# Reading a minibinder's interface with a DUF4279 protein

The target is the DUF4279 domain-containing protein from *Actinokineospora fastidiosa*.

Target sequence: MERIWDEGAYVGATVPASLVYLVEGGWTTGPADALLLREMYGSGWRDDWSPQNVASHELEVNDVWIPPDGLDGPEELLLTQMAARARRFAVEVLRSAEGMLAAELLVAVISVEVESGIPEDGATVKFCTRRGGFPGYYDDLERYGLYGMAIVEAADVVTW

Starting binder: MEERIRRLIEYYLARLRYRKPDNPELIEEFQREMERIAENSEGKTLYEVNRELKQLFYEFKERH

Predicted complex (target, then binder):
Amino acid sequence: MERIWDEGAYVGATVPASLVYLVEGGWTTGPADALLLREMYGSGWRDDWSPQNVASHELEVNDVWIPPDGLDGPEELLLTQMAARARRFAVEVLRSAEGMLAAELLVAVISVEVESGIPEDGATVKFCTRRGGFPGYYDDLERYGLYGMAIVEAADVVTW
Amino acid sequence: MEERIRRLIEYYLARLRYRKPDNPELIEEFQREMERIAENSEGKTLYEVNRELKQLFYEFKERH
């Protein structure tokens, strides 16, 4: 899937205006010490969350669709631009976690749906920690390269 | 809370329009159902409202 992950496009990409509030809202710690996007979780207690499933709960909450507004051009460039926009969003959200406990365990999982060369559901970014319930298949992206997936780790974008 | 719910509604609405651009009746029905969820949100957390909106989105995404 590296054919859609273009450094030049990423350098020029910005966070979509409609998603800036998620970056500015940052993170909160929830039940089971889950790291959750504040503007998607809010607050509250959950009795049914556990450390053994914390990554799954994080993935349920921290699930963001990347709008394609403002992108134009040939279809192959649209995929590259969506991937770059999603990567920019992922990096900025990961950086906003600096200083939180366990933030170094955060990863962003970027998915660009590329079936038939048309982005039917566009790009999504999910965030979780490498803890209980972390899907093992995320570590084998070579197997899933045909599905337009990539991982960005907080350790690679935040100074510890 | 009301502003956060409004943002979620706008988010899911934009997402369904991207998926189903040629079906304005579906979009209008979806918007009305999301507004009903918001009107019935007293006592619910943002997480609970978002779960309901997300479930509704996936149900509407699968319609013809």
């Amino acid at each position: 899937m590296e054919r859609i992950w273009d450094e030049g496009a990423y350098v020029g990409a910005t966070v979509p205006a409609s998603l800036v509030y998620l970056v500015e809202g940052g993170w909160t710690t929830g039940p089971a010490d889950a790291l959750l996007l504040r503007e998607m979780y809010g607050s509250g207690w959950r009795d049914d969350w556990s450390p053994q499933n914390v990554a799954s709960h994080e993935l349920e909450v921290n699930d963001v669709w990347i709008p394609p507004d403002g992108l134009d051009g040939p279809e192959e460039l649209l995929l590259t631009q969506m991937a770059a926009r999603a990567r920019r969003f992922a990096v900025e959200v990961l950086r906003s976690a600096e200083g939180m406990l366990a933030a170094e365990l955060l990863v962003a999982v970027i998915s660009v749906e590329v079936e038939s060369g048309i982005p039917e559901d566009g790009a999504t970014v999910k965030f979780c920690t490498r803890r209980g319930g972390f899907p093992g298949y995320y570590d084998d992206l070579e197997r899933y390269g045909l599905y337009g997936m990539a991982i960005v780790e907080a350790a690679d974008v935040v100074t510890w | 809370m009301e502003e956060r719910i409004r943002r979620l509604i706008e988010y899911y609405l934009a997402r369904l329009r991207y998926r189903k651009p040629d079906n304005p009746e579906l979009i209008e029905e979806f918007q009305r159902e999301m507004e009903r969820i918001a009107e019935n949100s007293e006592g619910k957390t943002l997480y609970e409202v978002n779960r309901e909106l997300k479930q509704l989105f996936y149900e509407f995404k699968e319609r013809h």

All structures and binding outcomes here are computed predictions, not laboratory measurements.

## Helix 1

When introduced into the starting binder, p.Arg19Lys is predicted to impair binding. The binder's Arg19, in helix 1, only grazes target Glu120, whereas lysine forms a salt bridge with target Asp121. Meanwhile, the binder's Tyr18 stops packing against target Pro119, a loss that may outweigh the new charge pair.

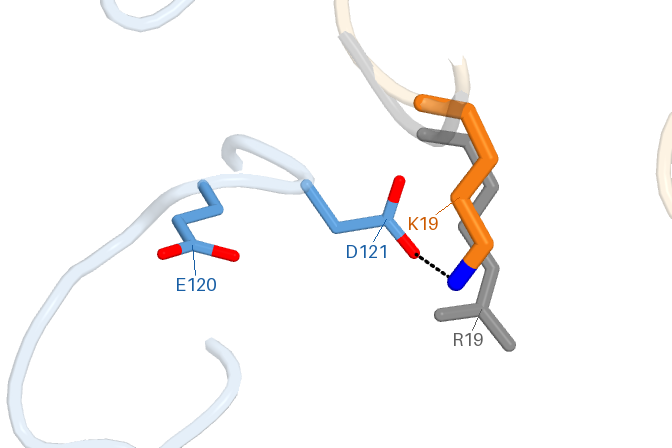
Binder edit p.Arg19Lys beside target Glu120 and Asp121, with the old side chain in gray, the new one in orange and target residues in blue. Dashes in these pictures mark polar contacts in a single prediction; only those that persist from model to model count as bonds in the text.

After p.Arg7Met and p.Arg19Asp, the binder is expected to hold the target far more loosely than the parent, the best design so far. In the parent, Arg7 rests against target Tyr21; the mutant cannot be placed reliably. Aspartate at 19 would bring negative charge toward the target's acidic Glu120 and Asp121, but either edit could be responsible.

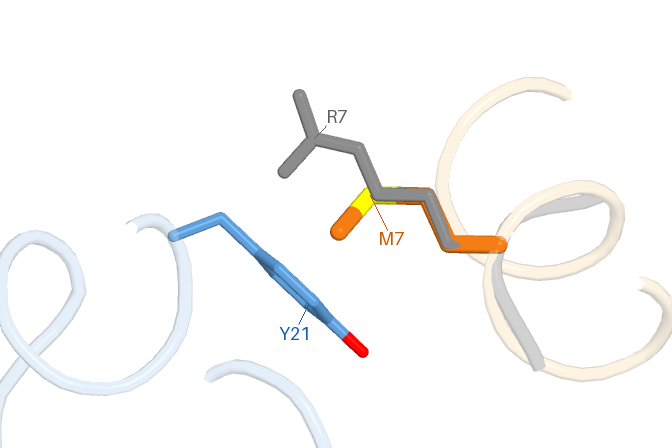
The p.Arg7Met edit near target Tyr21, with the mutant laid onto the parent's pose.

With p.Tyr11Asn and p.Tyr18His, the predicted association improves. The binder's Tyr11 packs on target Trp65 and hydrogen-bonds to its backbone; the smaller asparagine bonds to target Tyr21 instead. Histidine at 18 keeps the tyrosine's packing on target Trp65 and Pro68 and adds a hydrogen bond to Asp69, but gives up the target loop from Pro119 to Gly122. The binder's Ala14 now meets Trp65 too, so perhaps the helix sits more snugly there. Neither edit can take sole credit, and both go into the new parent.

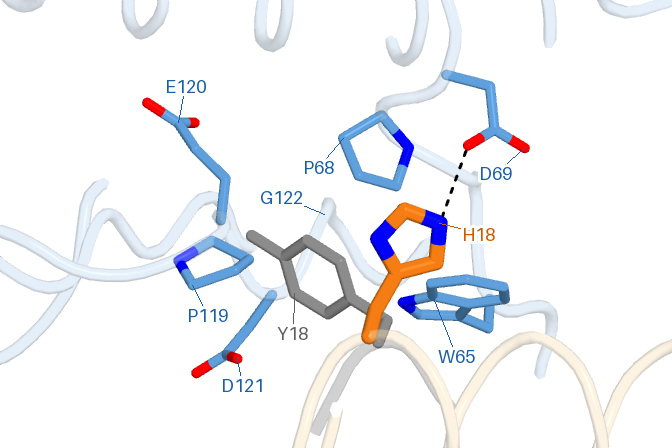
The p.Tyr18His edit among target Trp65, Pro68, Asp69 and Pro119 to Gly122.

Together, p.Arg4Ile and p.Arg19Ser are predicted to impair binding severely. In this parent, Arg4 packs and forms a salt bridge with target Glu39, and Arg19 does the same with target Asp121. Neither replacement is charged, and losing a charge pair at each end of helix 1 may be why no dependable binding mode emerges.

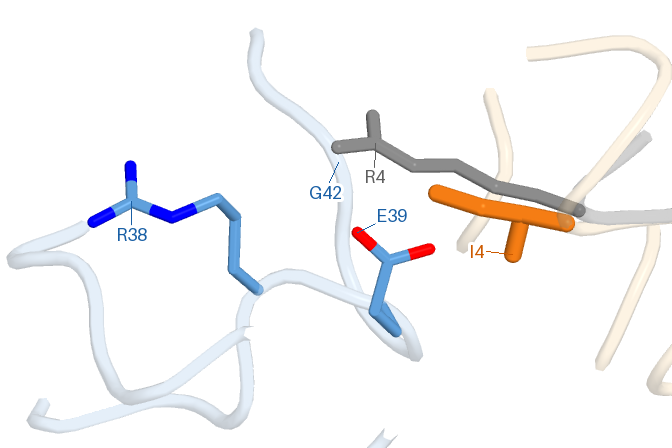
The p.Arg4Ile edit near target Arg38, Glu39 and Gly42, overlaid on the parent's pose.

## The start of helix 3

After p.Thr45Asn and p.Glu48Tyr, the modelled grip is much looser than the parent's. The binder's Thr45, in the loop before helix 3, just brushes target Ser43, while its Glu48 forms a salt bridge with target Arg46. Tyrosine cannot supply that negative charge, which makes it the likelier culprit, though the edits are not separated and the mutant's placement is uncertain.

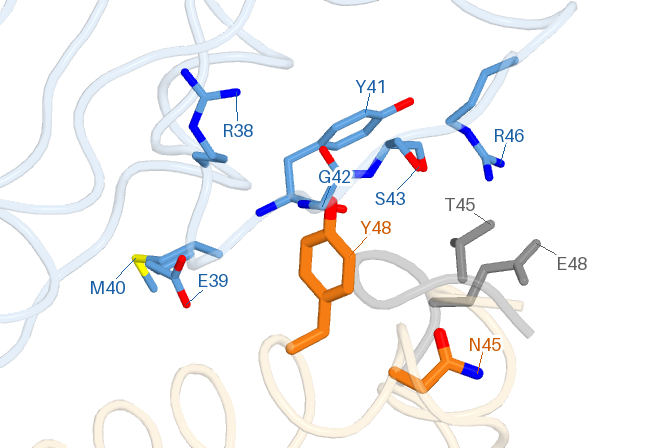
The p.Glu48Tyr and p.Thr45Asn edits along target Arg38 to Ser43 and Arg46, overlaid on the parent's pose.

With p.Leu46Ile alone, the computed association deteriorates sharply. The binder's Leu46 lies against the target loop of Met40, Tyr41 and Gly42, and the mutant finds no convincing fit. Isoleucine is the same size and similarly hydrophobic, but it branches closer to the backbone, so this spot seems to be particular about shape.

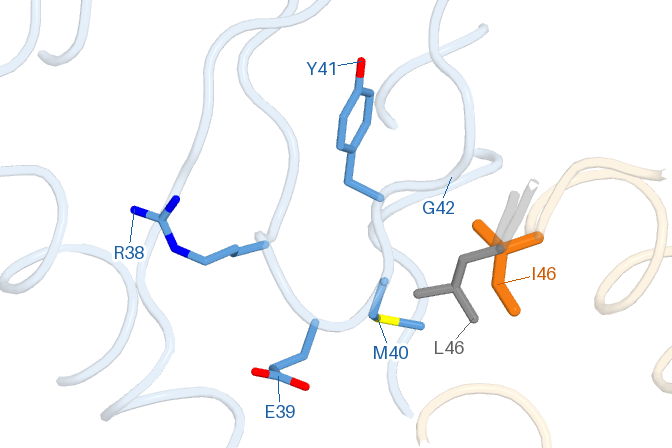
The p.Leu46Ile edit against target Arg38 to Gly42.

## Around the target's Trp65

Introducing p.Arg15Leu is predicted to weaken binding greatly. In this parent, Arg15 of helix 1 simply packs on target Trp65, something leucine might also do, yet the mutant has no reliable pose. The contacts alone do not explain this. Arginine's reach, its ability to lie flat on an aromatic ring, or its charge near target Asp121 may matter.

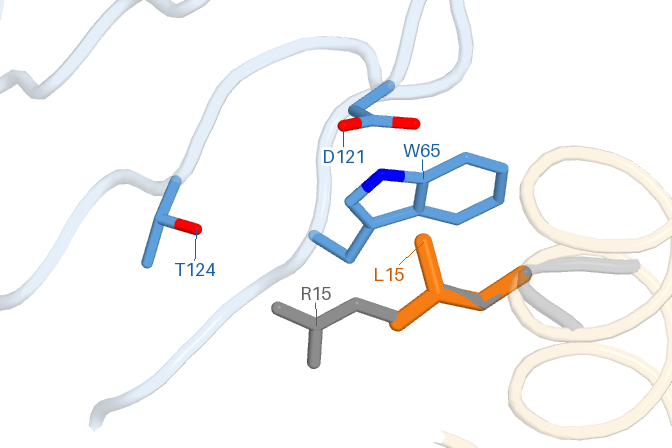
The p.Arg15Leu edit near target Trp65, Asp121 and Thr124, overlaid on the parent's pose.

After p.His18Phe, the binder is expected to hold on more tightly than the parent. Phenylalanine gives up the hydrogen bond to target Asp69 but keeps Trp65 and Pro68, and it also packs on target Met82 and Pro119 to Gly122. The larger, nonpolar ring probably fills this site better.

Its neighbors in the binder adjust as well. Asn11 switches from target Tyr21 to the backbone of Trp65, Arg15 gains a salt bridge with target Asp121, and Arg19 moves its own from Asp121 to Glu120. This mutant becomes the parent.

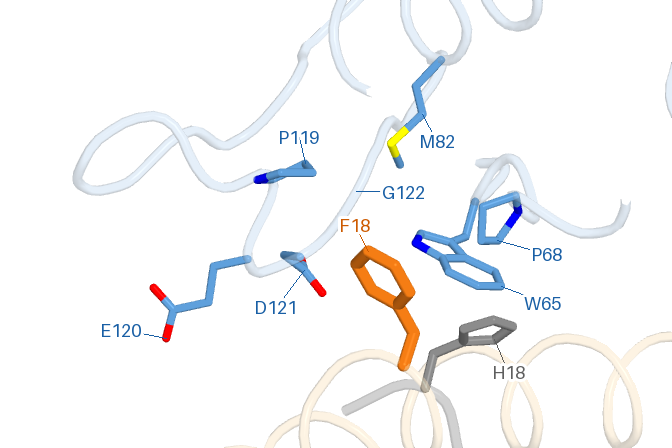
The p.His18Phe edit among target Trp65, Pro68, Met82 and Pro119 to Gly122.

## The loops around the target's Tyr41 and Asp121

With p.Arg19Leu and p.Leu46Phe, the predicted association falls off steeply. Leucine at binder position 19 cannot keep the salt bridge with target Glu120, and phenylalanine at 46 may be too bulky against target Met40 to Gly42. With no trustworthy pose and two edits at once, the blame cannot be divided.

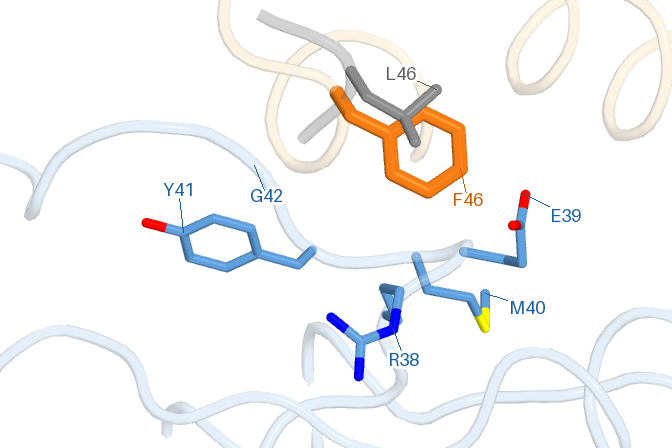
The p.Leu46Phe edit against target Arg38 to Gly42.

When introduced into the parent, p.Lys61Tyr impairs modelled binding. The binder's Lys61, late in helix 3, forms a salt bridge with target Asp121, whereas tyrosine merely packs against it. Farther off, the binder's Tyr47 loses its backbone hydrogen bond with target Tyr41, and its Arg51 stops packing on target Glu60. The charge pair may help keep the whole helix seated.

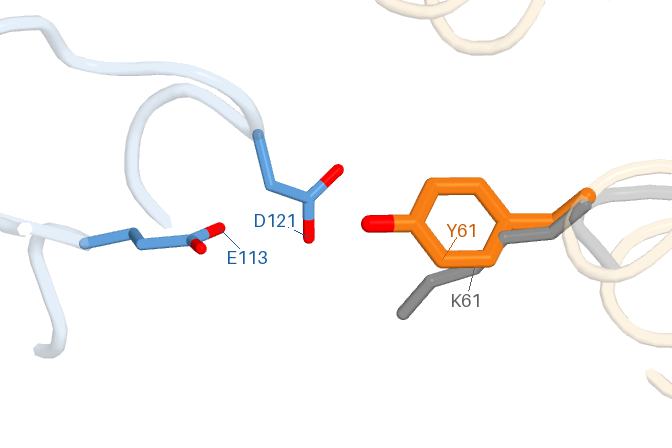
The p.Lys61Tyr edit near target Glu113 and Asp121.

After p.Arg15Trp and p.Asn50Arg, the binder is predicted to hold on far more loosely, and its position becomes uncertain. Tryptophan cannot reproduce the salt bridge from the binder's Arg15 to target Asp121, and it may crowd target Trp65. In helix 3, Asn50 makes only glancing contact with target Mét40, and a long arginine may not fit there. Either change could account for the loss.

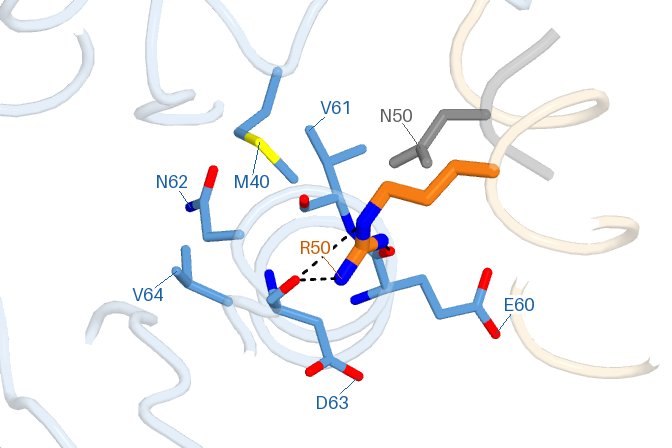
The p.Asn50Arg edit near target Met40 and Glu60 to Val64.

With p.Phe18Leu, the computed association deteriorates markedly. Leucine still touches target Trp65 and Pro68 but no longer reaches Met82 or Pro119 to Gly122. The binder's Asn11 loses its bond to the Trp65 backbone, and Arg15 loses its salt bridge with target Asp121. Binder Arg19 trades Glu120 for Asp121 and Arg7 picks up target Glu39, apparently without making up the difference. Hydrophobicity alone seems insufficient at 18, where a broad, flat ring fits best.

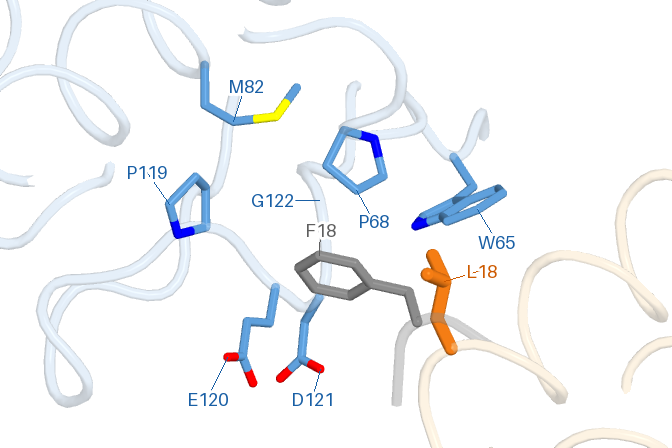
The p.Phe18Leu edit among target Trp65, Pro68, Met82 and Pro119 to Gly122.

## The target's Arg46 and the stretch from Glu60 to Trp65

Combining p.Arg7Glu and p.Glu48Tyr is predicted to impair binding heavily, leaving no credible pose. The first edit reverses the charge of the binder residue lying on target Tyr21, and the second removes the salt bridge with target Arg46. Both mutants with Tyr48 fare badly, which suggests that the glutamate matters, although each carries another edit.

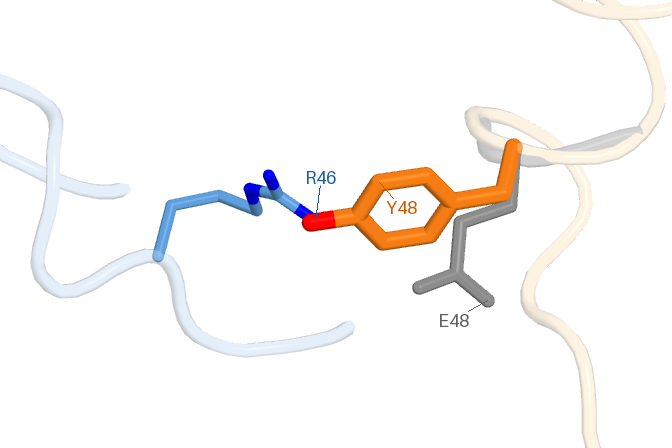
The p.Glu48Tyr edit beside target Arg46, overlaid on the parent's pose.

After p.Arg51His, the expected hold is looser than the parent's. The binder's Arg51, in helix 3, packs and forms a salt bridge with target Glu60, though it also sits near the like charge of target Arg46. The shorter, mostly neutral histidine avoids that repulsion but keeps only a hydrogen bond to Glu60. The salt bridge seems to be worth more than the repulsion costs.

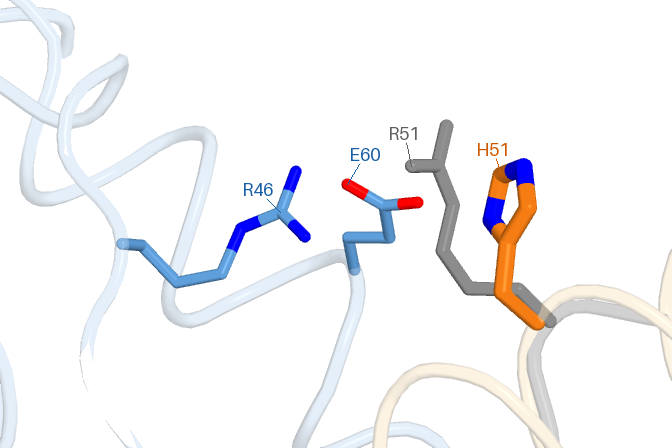
The p.Arg51His edit near target Arg46 and Glu60.

With p.Arg15Leu and p.Tyr47Lys, the predicted association worsens drastically, and the binder has no well-defined placement. The parent's Tyr47 packs on target Tyr41, Arg46, Trp49, Glu60 and Val61 and hydrogen-bonds to Glu60, an arrangement that a flexible lysine is unlikely to copy. However, Leu15 was already very damaging alone in an earlier parent, so the cost of Lys47 itself remains unknown.

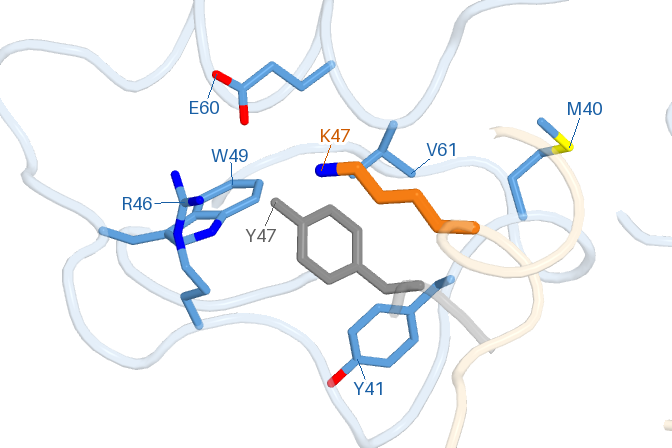
The p.Tyr47Lys edit among target Met40, Tyr41, Arg46, Trp49, Glu60 and Val61.

Introducing p.Arg4Lys and p.Asn11Trp greatly impairs modelled binding. Lysine at binder position 4 keeps the salt bridge with target Glu39 but loses the packing. Tryptophan at 11 keeps the hydrogen bond to the backbone of target Trp65 and adds packing on Val64 and Trp65. These contacts do not explain so large a drop. Bulk at 11 may be unwelcome, but neither edit is tested alone.

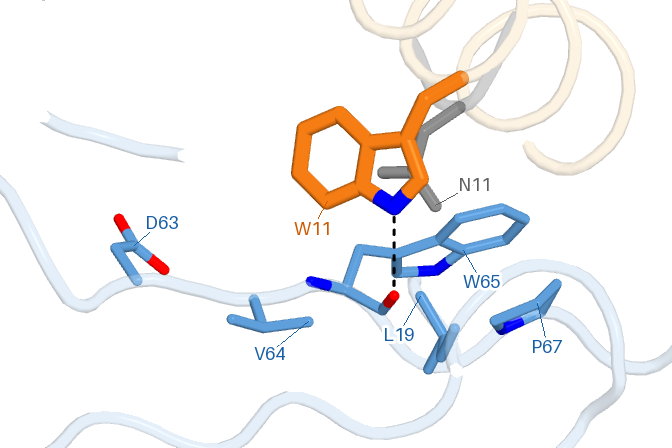
The p.Asn11Trp edit near target Leu19, Asp63 to Trp65 and Pro67.

## What this target wants

The best design differs from the start by p.Tyr11Asn and p.Tyr18Phe. It is predicted to bind far better, with a confidently modelled interface.

Final binder: MEERIRRLIENYLARLRFRKPDNPELIEEFQREMERIAENSEGKTLYEVNRELKQLFYEFKERH

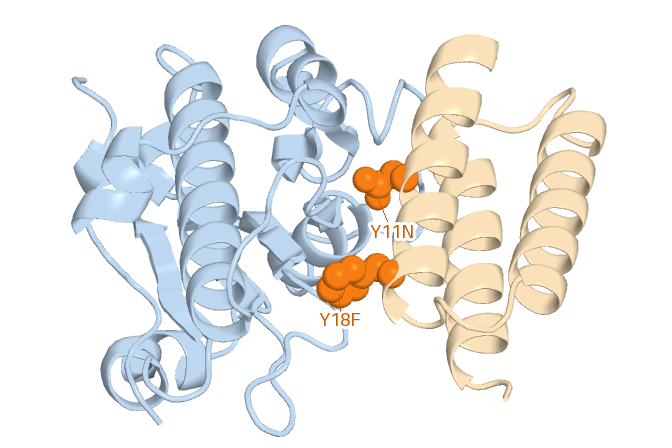
The final complex, with the target in pale blue, the binder in pale orange and the side chains that differ from the start as orange spheres.

On binder helix 1, the predictions favor phenylalanine at 18, spanning target Trp65, Pro68, Met82 and Pro119 to Gly122. They also favor arginine at 15, on target Trp65 and Asp121, and at 19, near target Glu120. Asn11 and Ala14 give a compact fit against Trp65, though neither is tested alone.

On binder helix 3, the predictions favor leucine at 46 against target Met40 to Gly42, with positive charges at 51 and 61 for target Glu60 and Asp121.

Other binder residues look worth keeping on less direct evidence: Arg4 for target Glu39, Arg7 for Tyr21, Tyr47 for the patch around Tyr41 and Trp49, and Glu48 for Arg46. The binder's Lys54, which pairs with target Asp63, is never varied.

The predictions argue against giving up these salt bridges, putting leucine at 15 or 18, and assuming that conservative swaps such as isoleucine at 46 or lysine at 19 are harmless.